# Side-chain substitutions in a minibinder against an Azospirillum response regulator

The site on this Azospirillum response regulator poses a problem of mixed chemistry. An exposed helix presents aliphatic, aromatic, hydroxyl and charged side chains close together, beside loops that carry several carboxylates. A binder must cover the apolar surface without stranding polar groups away from water or a partner.

Target sequence: MQIMIVEDDAVAALSFETILRFHGHEIIGPFSCPSDVFKALQGGIPDLVLMNIDLKGNASGLDCARVLFKRYGIPVVFISGDADKAQLGRDVALGYMPKPMSENTMLSGMHAIEELMQGRTPKHIPAGLEVFQHP

Starting 68-residue minibinder: MSIEELKEKLRRAYRGEEAEELIDLAEEFIQAVRDGDRREARRLYDELISRGLDNAFLIELIKLAADD

This is the structural model for those sequences.
């Protein structure tokens, strides 16, 4: 898949990029703020956006996700250490993945997300991943 | 994994001079991460990839750089 990453922690961003590239995904970004997402969309539409909704400052990952989903039809998955904050976007995201997140949780989570995007029920949902949009 | 274990694995996986160049870059990357130098860490990450560091090594290097 072509995956766009929005994450302002440099180590987390490099880790996500490296893990996902190793497993055959193409990465756009990583970007440290949601405003860069809309600039990048001029170059093409990704298959998925991984959006950290705990970003610093006034930037709102939830507002960005709403635009991505409602205007562009792009699937969004949140990354958050705050489940209550992630719930605020359950109408516009497929679900969320936890922070901190192990490599195994990332890979199992991405597999589940891919099944959801294909209209199937995931066979395995790793601990900490929550699905909002069931097939 | 320790930095010494990573160096040993690199010396077995790559030819001598190439292995030592990757080790030097890996140490610089760890230092850049620990210094909070986001731009330098990105530059060294890209350099490691361009020199052919396998993704498995890169994952372990990022984990090592994030540890105390």
């Amino acid at each position: 898949m072509q995956i766009m990453i929005v994450e302002d922690d440099a180590v987390a961003a490099l880790s996500f990029e490296t893990i996902l590239r190793f497993h055959g995904h193409e990465i756009i970004g990583p970007f440290s703020c949601p405003s860069d997402v809309f600039k990048a969309l001029q170059g093409g539409i990704p298959d998925l956006v991984l959006m950290n909704i705990d970003l610093k400052g006034n930037a709102s990952g939830l507002d960005c996700a709403r635009v991505l989903f409602k205007r562009y039809g792009i699937p969004v998955v949140f990354i958050s250490g705050d489940a209550d904050k992630a719930q605020l976007g359950r109408d516009v995201a497929l679900g969320y993945m936890p922070k901190p997140m192990s490599e195994n949780t990332m890979l199992s989570g991405m597999h589940a997300i891919e099944e959801l995007m294909q209209g199937r029920t995931p066979k395995h949902i790793p601990a900490g991943l929550e699905v909002f949009q069931h097939p | 994994m320790s930095i010494e274990e990573l160096k040993e694995k690199l010396r077995r996986a790559y030819r001598g001079e190439e292995a030592e160049e990757l080790i030097d870059l890996a140490e610089e990357f760890i230092q850049a991460v620990r210094d909070g130098d986001r731009r330098e860490a990105r530059r060294l990450y890209d350099e490691l990839i361009s020199r052919g560091l396998d993704n498995a090594f890169l994952i372990e290097l990022i984990k090592l750089a994030a540890d105390d």

All structures and outcomes described here came from computation, and none was measured experimentally.

In the starting model, the binder's helix 3 placed Arg38 at target Asp8 and Ala10, Arg42 at Glu17, and Tyr45 at Leu14, Glu17 and Thr18. Helix 4 ran along the target helix from Val11 to Phe22, and helix 2 contributed Phe29. Each variant was built on the incumbent, the best design up to that point, and compared with it.

## F29W+R42M

The complex bearing F29W+R42M was predicted to be looser than that of the incumbent. Binder Phe29 had packed on target Leu14, and Arg42 had formed a salt bridge with target Glu17. The variant had no reliable pose. Methionine cannot pair with a carboxylate, and tryptophan may have crowded Leu14, but the effects could not be separated.

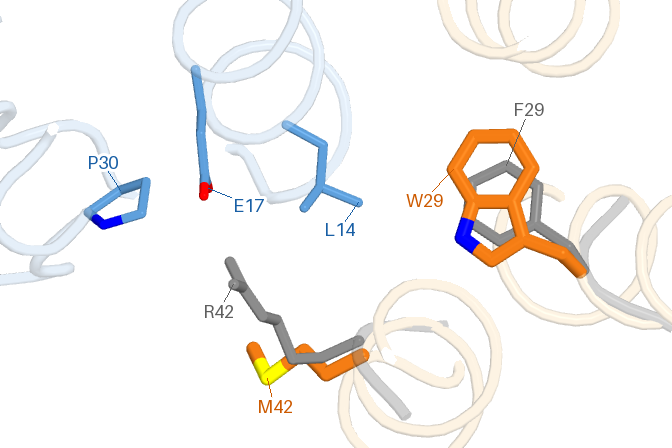
F29W+R42M laid onto the earlier pose near target Leu14, Glu17 and Pro30, with old side chains gray, new ones orange and target residues blue. Throughout, dashed lines are the polar contacts of just the one model drawn; the discussion ignores those that don't recur across predictions.

## Y45V+L58F

For Y45V+L58F, predicted binding got worse. Binder Tyr45 had packed on target Leu14 and Glu17 and hydrogen-bonded to Thr18, which binder Leu58 also touched. No dependable placement emerged. Valine lacks the reach and hydroxyl of tyrosine, while phenylalanine may have been too bulky beside Thr18.

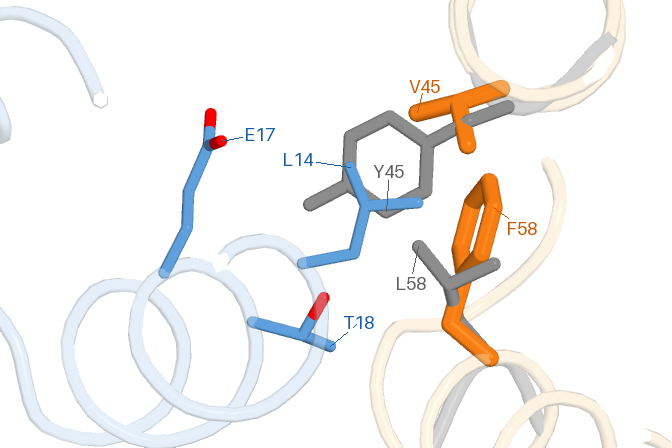
Y45V+L58F laid onto the earlier pose, with target Leu14, Glu17 and Thr18.

## F29M+Y45H

After F29M+Y45H, modelled binding moved downward. Both of the binder's aromatic contacts with target Leu14 were altered, and the arrangement of the complex became uncertain. Histidine can form hydrogen bonds, but its shorter, more polar side chain may not have both covered Leu14 and reached Thr18.

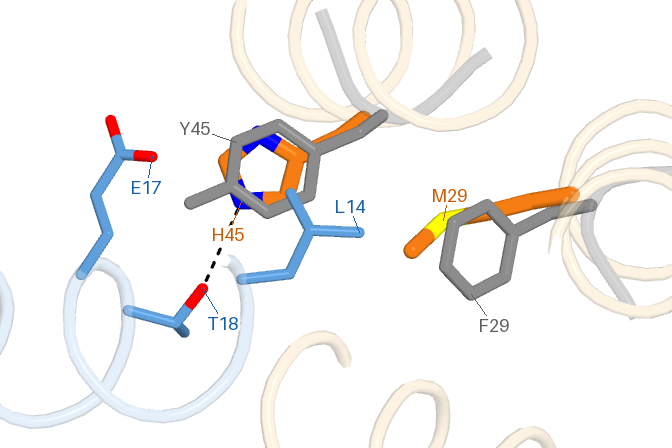
F29M+Y45H with target Leu14, Glu17 and Thr18.

## I59Q+I62Y

If I59Q+I62Y were made, binding would probably be compromised. Binder Ile59 had only grazed target Thr18, Ile19 and Glu103, whereas Ile62 had packed on Val11, Leu14 and Ser15. The variant could not be positioned with confidence. A large phenol may have fitted poorly in place of Ile62, and glutamine added polarity near Ile19.

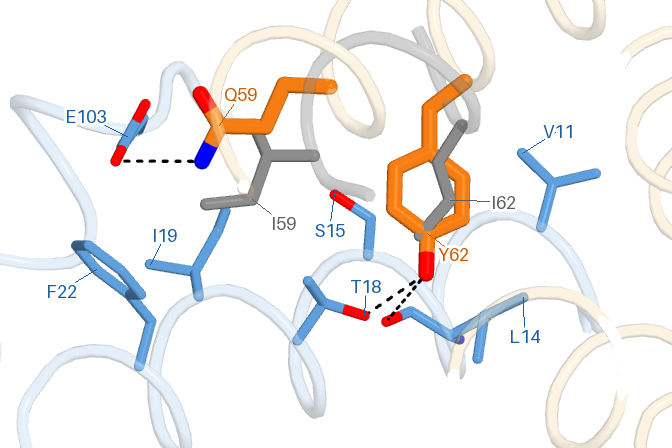
I59Q+I62Y with target Val11, Leu14, Ser15, Thr18, Ile19, Phe22 and Glu103.

## R42A+A66L

The result for R42A+A66L was likely worse binding. Alanine removed the binder's charge opposite target Glu17, and leucine enlarged the small side chain that had rested on target Val11. With the pose unresolved, either a lost salt bridge or crowding could have been responsible.

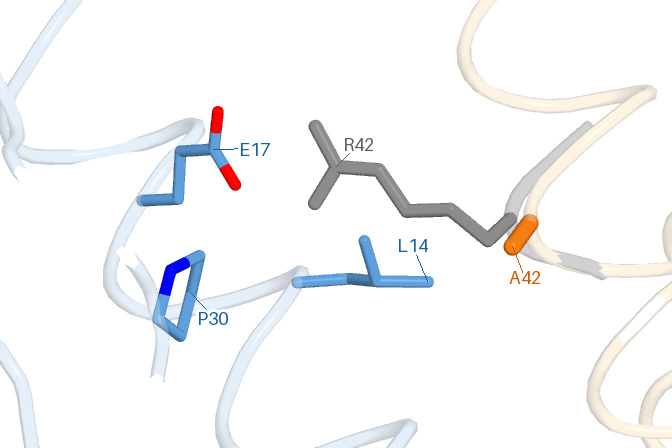
R42A laid onto the earlier pose, with target Leu14, Glu17 and Pro30.

## L58I+I62S

With L58I+I62S, the binder appeared in the model to bind less tightly, and no consistent complex was obtained. Serine offered little apolar surface to replace Ile62 against target Val11 and Leu14. Isoleucine at binder position 58 kept the hydrophobicity but shifted the branch point near target Thr18, which may also have mattered.

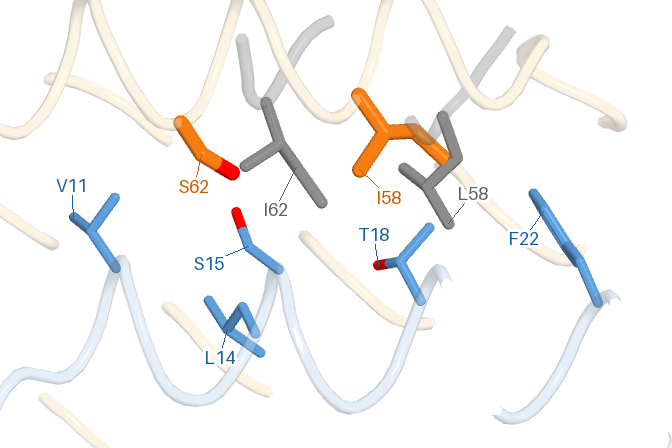
L58I+I62S with target Val11, Leu14, Ser15, Thr18 and Phe22.

## Y45R+A56L

The complex bearing Y45R+A56L was likely looser than the incumbent's, and its geometry was undetermined. Binder Ala56 had made no steady target contact, so suspicion fell mainly on the loss of Tyr45. Arginine might have paired with target Glu17, but it lacks a ring to cover Leu14 and could be repelled by Arg21.

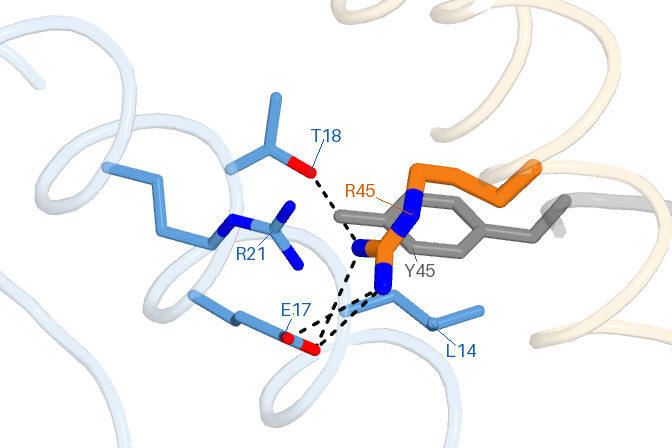
Y45R with target Leu14, Glu17, Thr18 and Arg21.

## Y45N+K63V

In the case of Y45N+K63V, computed binding worsened, leaving no trustworthy pose. Binder Lys63 had not engaged the target consistently, which again suggested position 45 as the cause. Asparagine can donate a hydrogen bond but was probably too short and polar to reproduce the tyrosine's packing on target Leu14 and Glu17.

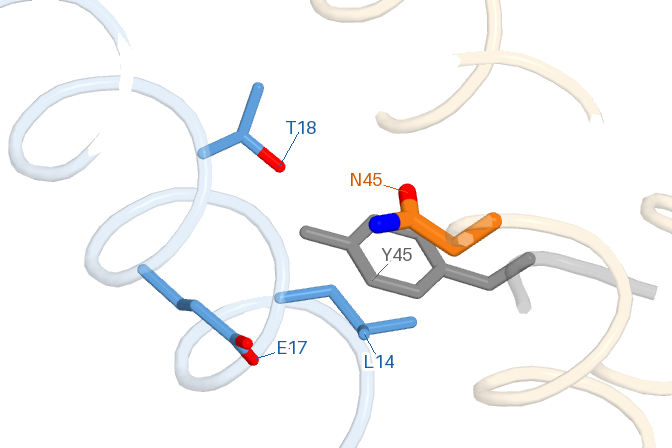
Y45N with target Leu14, Glu17 and Thr18.

## R38G+A66S

After R38G+A66S, modelled binding moved neither clearly up nor down, and the incumbent was kept. Binder Arg38 had hydrogen-bonded to the backbone of target Asp8 and packed on Ala10; glycine merely brushed Ala10. Ser66 likewise only skimmed target Val11. Binder Val33 gained packing on Val11, while Leu58 lost its contact with Thr18. Arg38 therefore seemed to contribute little, unless this rearrangement compensated for it.

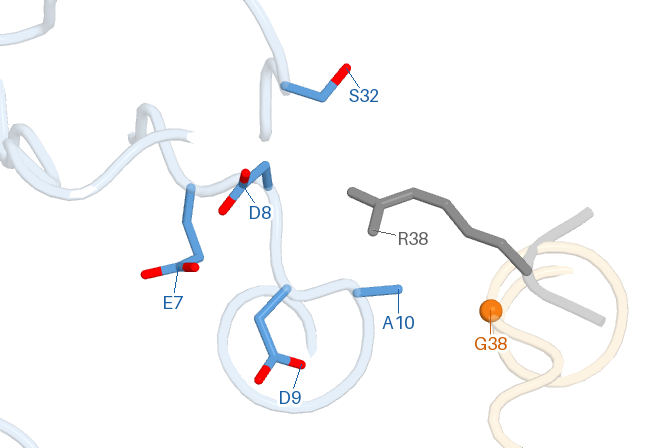
R38G with target Glu7, Asp8, Asp9, Ala10 and Ser32.

## R42K+Y45D

Introducing R42K+Y45D would probably weaken binding. No convincing pose was found. Lysine preserved the binder's positive charge opposite target Glu17, but aspartate removed the ring from Leu14 and put a negative charge near that same glutamate. Y45D was chemically the likelier liability.

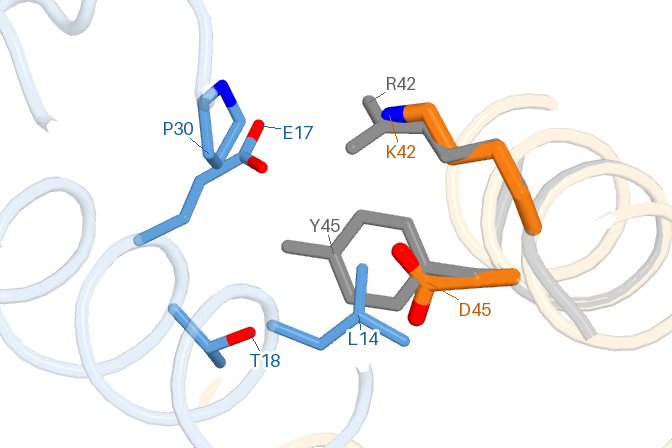
R42K+Y45D laid onto the earlier pose, with target Leu14, Glu17, Thr18 and Pro30.

## F29M+R42N

For F29M+R42N, the prediction was worse binding, without a well-defined complex. Neutral asparagine could not sustain the salt bridge to target Glu17, and flexible methionine replaced the rigid ring on Leu14. Both were plausible costs.

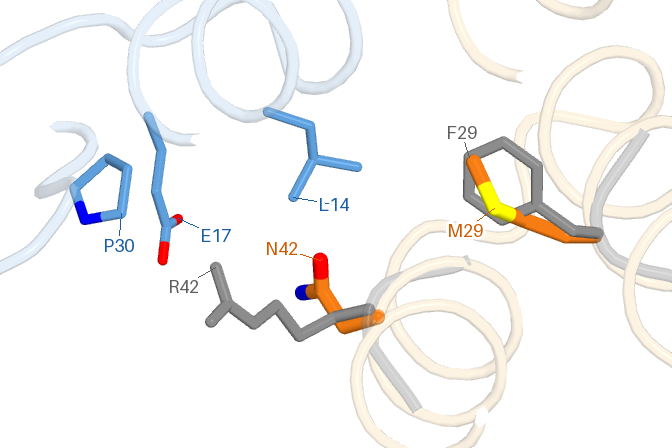
F29M+R42N laid onto the earlier pose, with target Leu14, Glu17 and Pro30.

## R38F+R42K

With R38F+R42K, the binder was predicted to bind far more tightly, and this variant became the incumbent. Phe38 gave up the arginine's backbone hydrogen bond but packed across target Asp8, Asp9, Ala10, Ala13, Pro30 and Ser32. Lys42 kept the Glu17 salt bridge, added a hydrogen bond to the backbone of target Gly29, and packed on Pro30.

Elsewhere, binder Arg39 formed a salt bridge with target Asp36, and Tyr45 gained a hydrogen bond to the Thr18 backbone, although binder Asp46 came close to the like-charged Glu17. The flat ring and shorter cation together seemed to seat helix 3 against the target's loops; neither substitution could be credited alone.

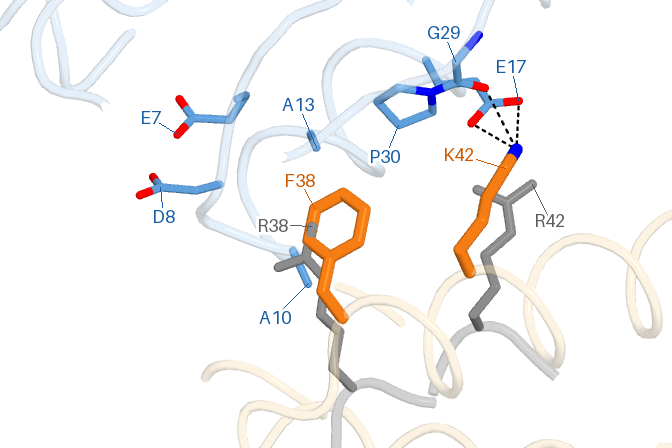
R38F+R42K with target Glu7, Asp8, Ala10, Ala13, Glu17, Gly29 and Pro30.

## Y45M+N55Q

The complex bearing Y45M+N55Q was expected to be looser than the new incumbent's. Met45 still packed on target Leu14 and Glu17 but lost the hydrogen bonds to Thr18. Gln55 kept the asparagine's contact with target Phe22 and added a hydrogen bond to Glu103. Binder Phe38 and Lys42 gained packing on Leu14, and Lys42 on Glu17, but Phe38 left Asp8 and Asp9, and the bridge from Arg39 to target Asp36 disappeared. The tyrosine hydroxyl may thus have helped hold helix 3 in register.

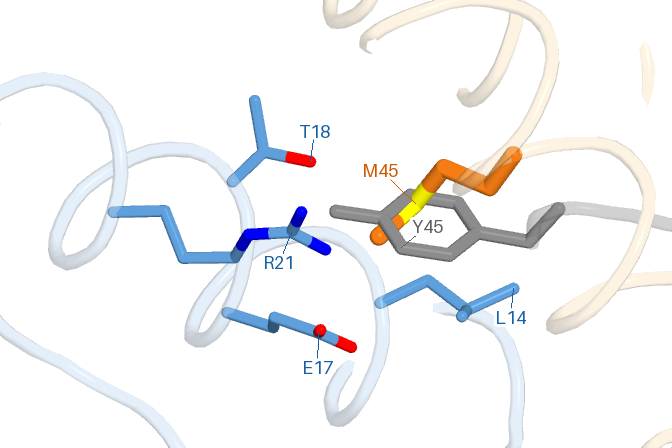
Y45M with target Leu14, Glu17, Thr18 and Arg21.

## N55Y+I59M

For N55Y+I59M, predicted binding got better, and both substitutions were carried forward. Where Asn55 had packed only on target Phe22, tyrosine packed on Thr18, Phe22 and Glu103 and hydrogen-bonded to that glutamate. Met59 extended the incumbent's Thr18 contact to target Ile19, and binder Leu58 gained packing on Phe22. The longer side chains probably covered this end of the target helix more fully, though their shares were not resolved.

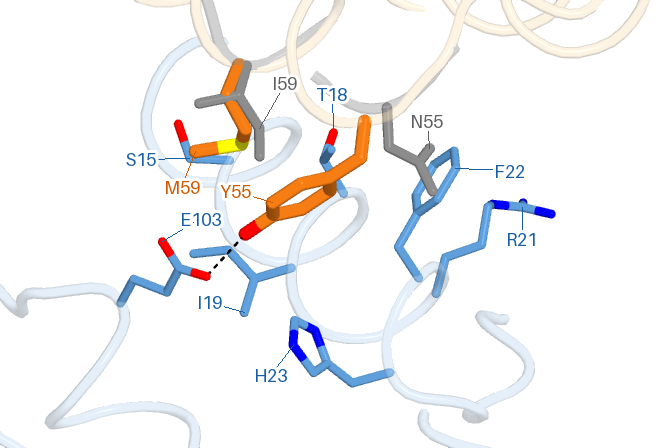
N55Y+I59M with target Ser15, Thr18, Ile19, Arg21, Phe22, His23 and Glu103.

## K42R+A66V

After K42R+A66V, modelled binding moved sharply downward. Arg42 retained the salt bridge to target Glu17 but lost the lysine's contacts with Gly29 and Pro30. Val66 still packed on target Val11, while binder Phe38 withdrew from Asp8, Asp9 and Ala13. Either enlarged side chain could have shifted the binder, and conserving the charge was evidently not sufficient.

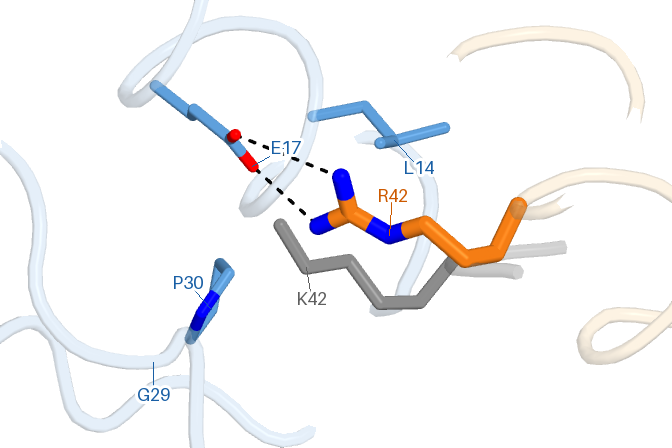
K42R with target Leu14, Glu17, Gly29 and Pro30.

## K42N+Y55L

If K42N+Y55L were made, binding would probably be severely compromised. The model no longer settled on a pose. Asparagine removed the binder's charge facing target Glu17, and leucine lacked both the ring that had lain on Phe22 and the hydroxyl for Glu103. Separate parts of the interface were presumably weakened at once.

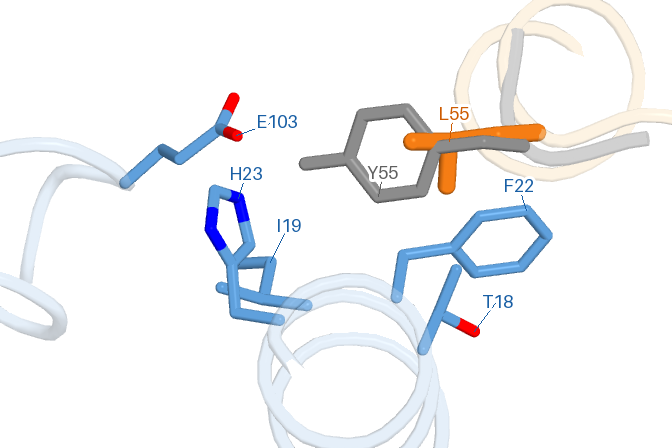
Y55L with target Thr18, Ile19, Phe22, His23 and Glu103.

## Y45S+Y55W

The result for Y45S+Y55W was likely much worse binding. Ser45 scarcely reached target Leu14 and made none of the tyrosine's hydrogen bonds to Thr18. Trp55 packed on target Thr18, Arg21 and Phe22 but lost Glu103. Binder Lys42 gained contact with Leu14, and Leu58 left Phe22. Both tyrosines seemed valuable for presenting a hydroxyl at the end of a ring, which neither replacement did.

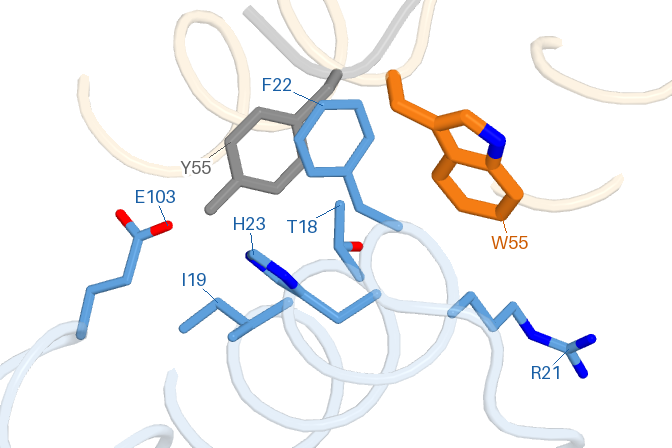
Y55W with target Thr18, Ile19, Arg21, Phe22, His23 and Glu103.

## F38M+K42R

With F38M+K42R, the binder was computed to bind much less tightly. Met38 kept only target Ala10 from the phenylalanine's broad footprint, and Arg42 again bridged to Glu17 without engaging Gly29 or Pro30. Binder Tyr45 also lost its packing on Glu17 and its bond to the Thr18 backbone. Relief of the close approach between binder Asp46 and Glu17 did not offset these losses, supporting the inference that Phe38 and Lys42 fitted this region together.

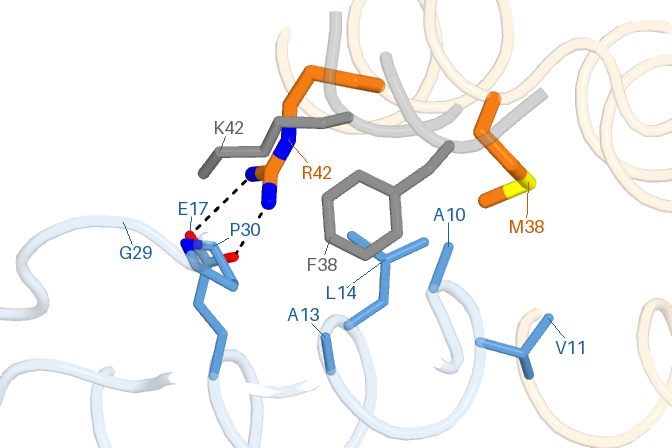
F38M+K42R with target Ala10, Val11, Ala13, Leu14, Glu17, Gly29 and Pro30.

## F29D+F38Y

The complex bearing F29D+F38Y was predicted to be far looser than the incumbent's, and it had no credible pose. Aspartate put a charge where binder Phe29 had covered target Leu14. Tyrosine added a hydroxyl to the ring lying among target Asp8, Asp9 and Pro30, where room may have been limited. Because F29D could suffice as an explanation, tolerance for Tyr38 remained unknown.

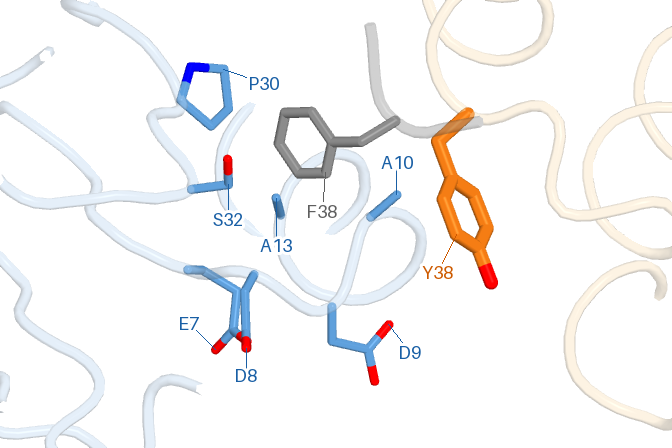
F38Y with target Glu7, Asp8, Asp9, Ala10, Ala13, Pro30 and Ser32.

## Best design and requirements of the site

The best design carried R38F+R42K+N55Y+I59M. It was predicted to bind far better than the starting design, with a confidently modelled interface.

Best design sequence: MSIEELKEKLRRAYRGEEAEELIDLAEEFIQAVRDGDFREAKRLYDELISRGLDYAFLMELIKLAADD

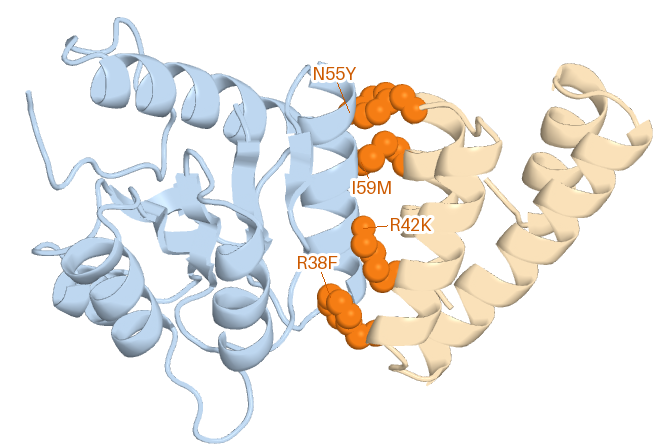
The whole final complex, with the target pale blue, the binder pale orange and side chains that differ from the start as orange spheres.

On the binder's helix 3, the predictions favored phenylalanine at position 38, spread between target Ala10, Ala13 and the adjacent loops, together with lysine at 42, pairing with Glu17 and reaching the Gly29 backbone. They favored tyrosine at 45 to cover target Leu14 and hydrogen-bond to Thr18; every variant that replaced it fared worse. On helix 4, they favored tyrosine at 55 against target Phe22 and Glu103, accompanied by methionine at 59 against Thr18 and Ile19. Binder Phe29, Leu58, Ile62 and Ala66 completed an apolar lining along the target helix.

The predictions disfavored variants with a neutral residue at binder position 42, a return to arginine there, charged or small polar residues against target Leu14, or greater bulk at 62 or 66. Since substitutions were always made in pairs, these preferences are inferences. Overall, the models favored apolar cover of the helix and loops, with polar groups long enough to reach target Glu17, Thr18 and Glu103.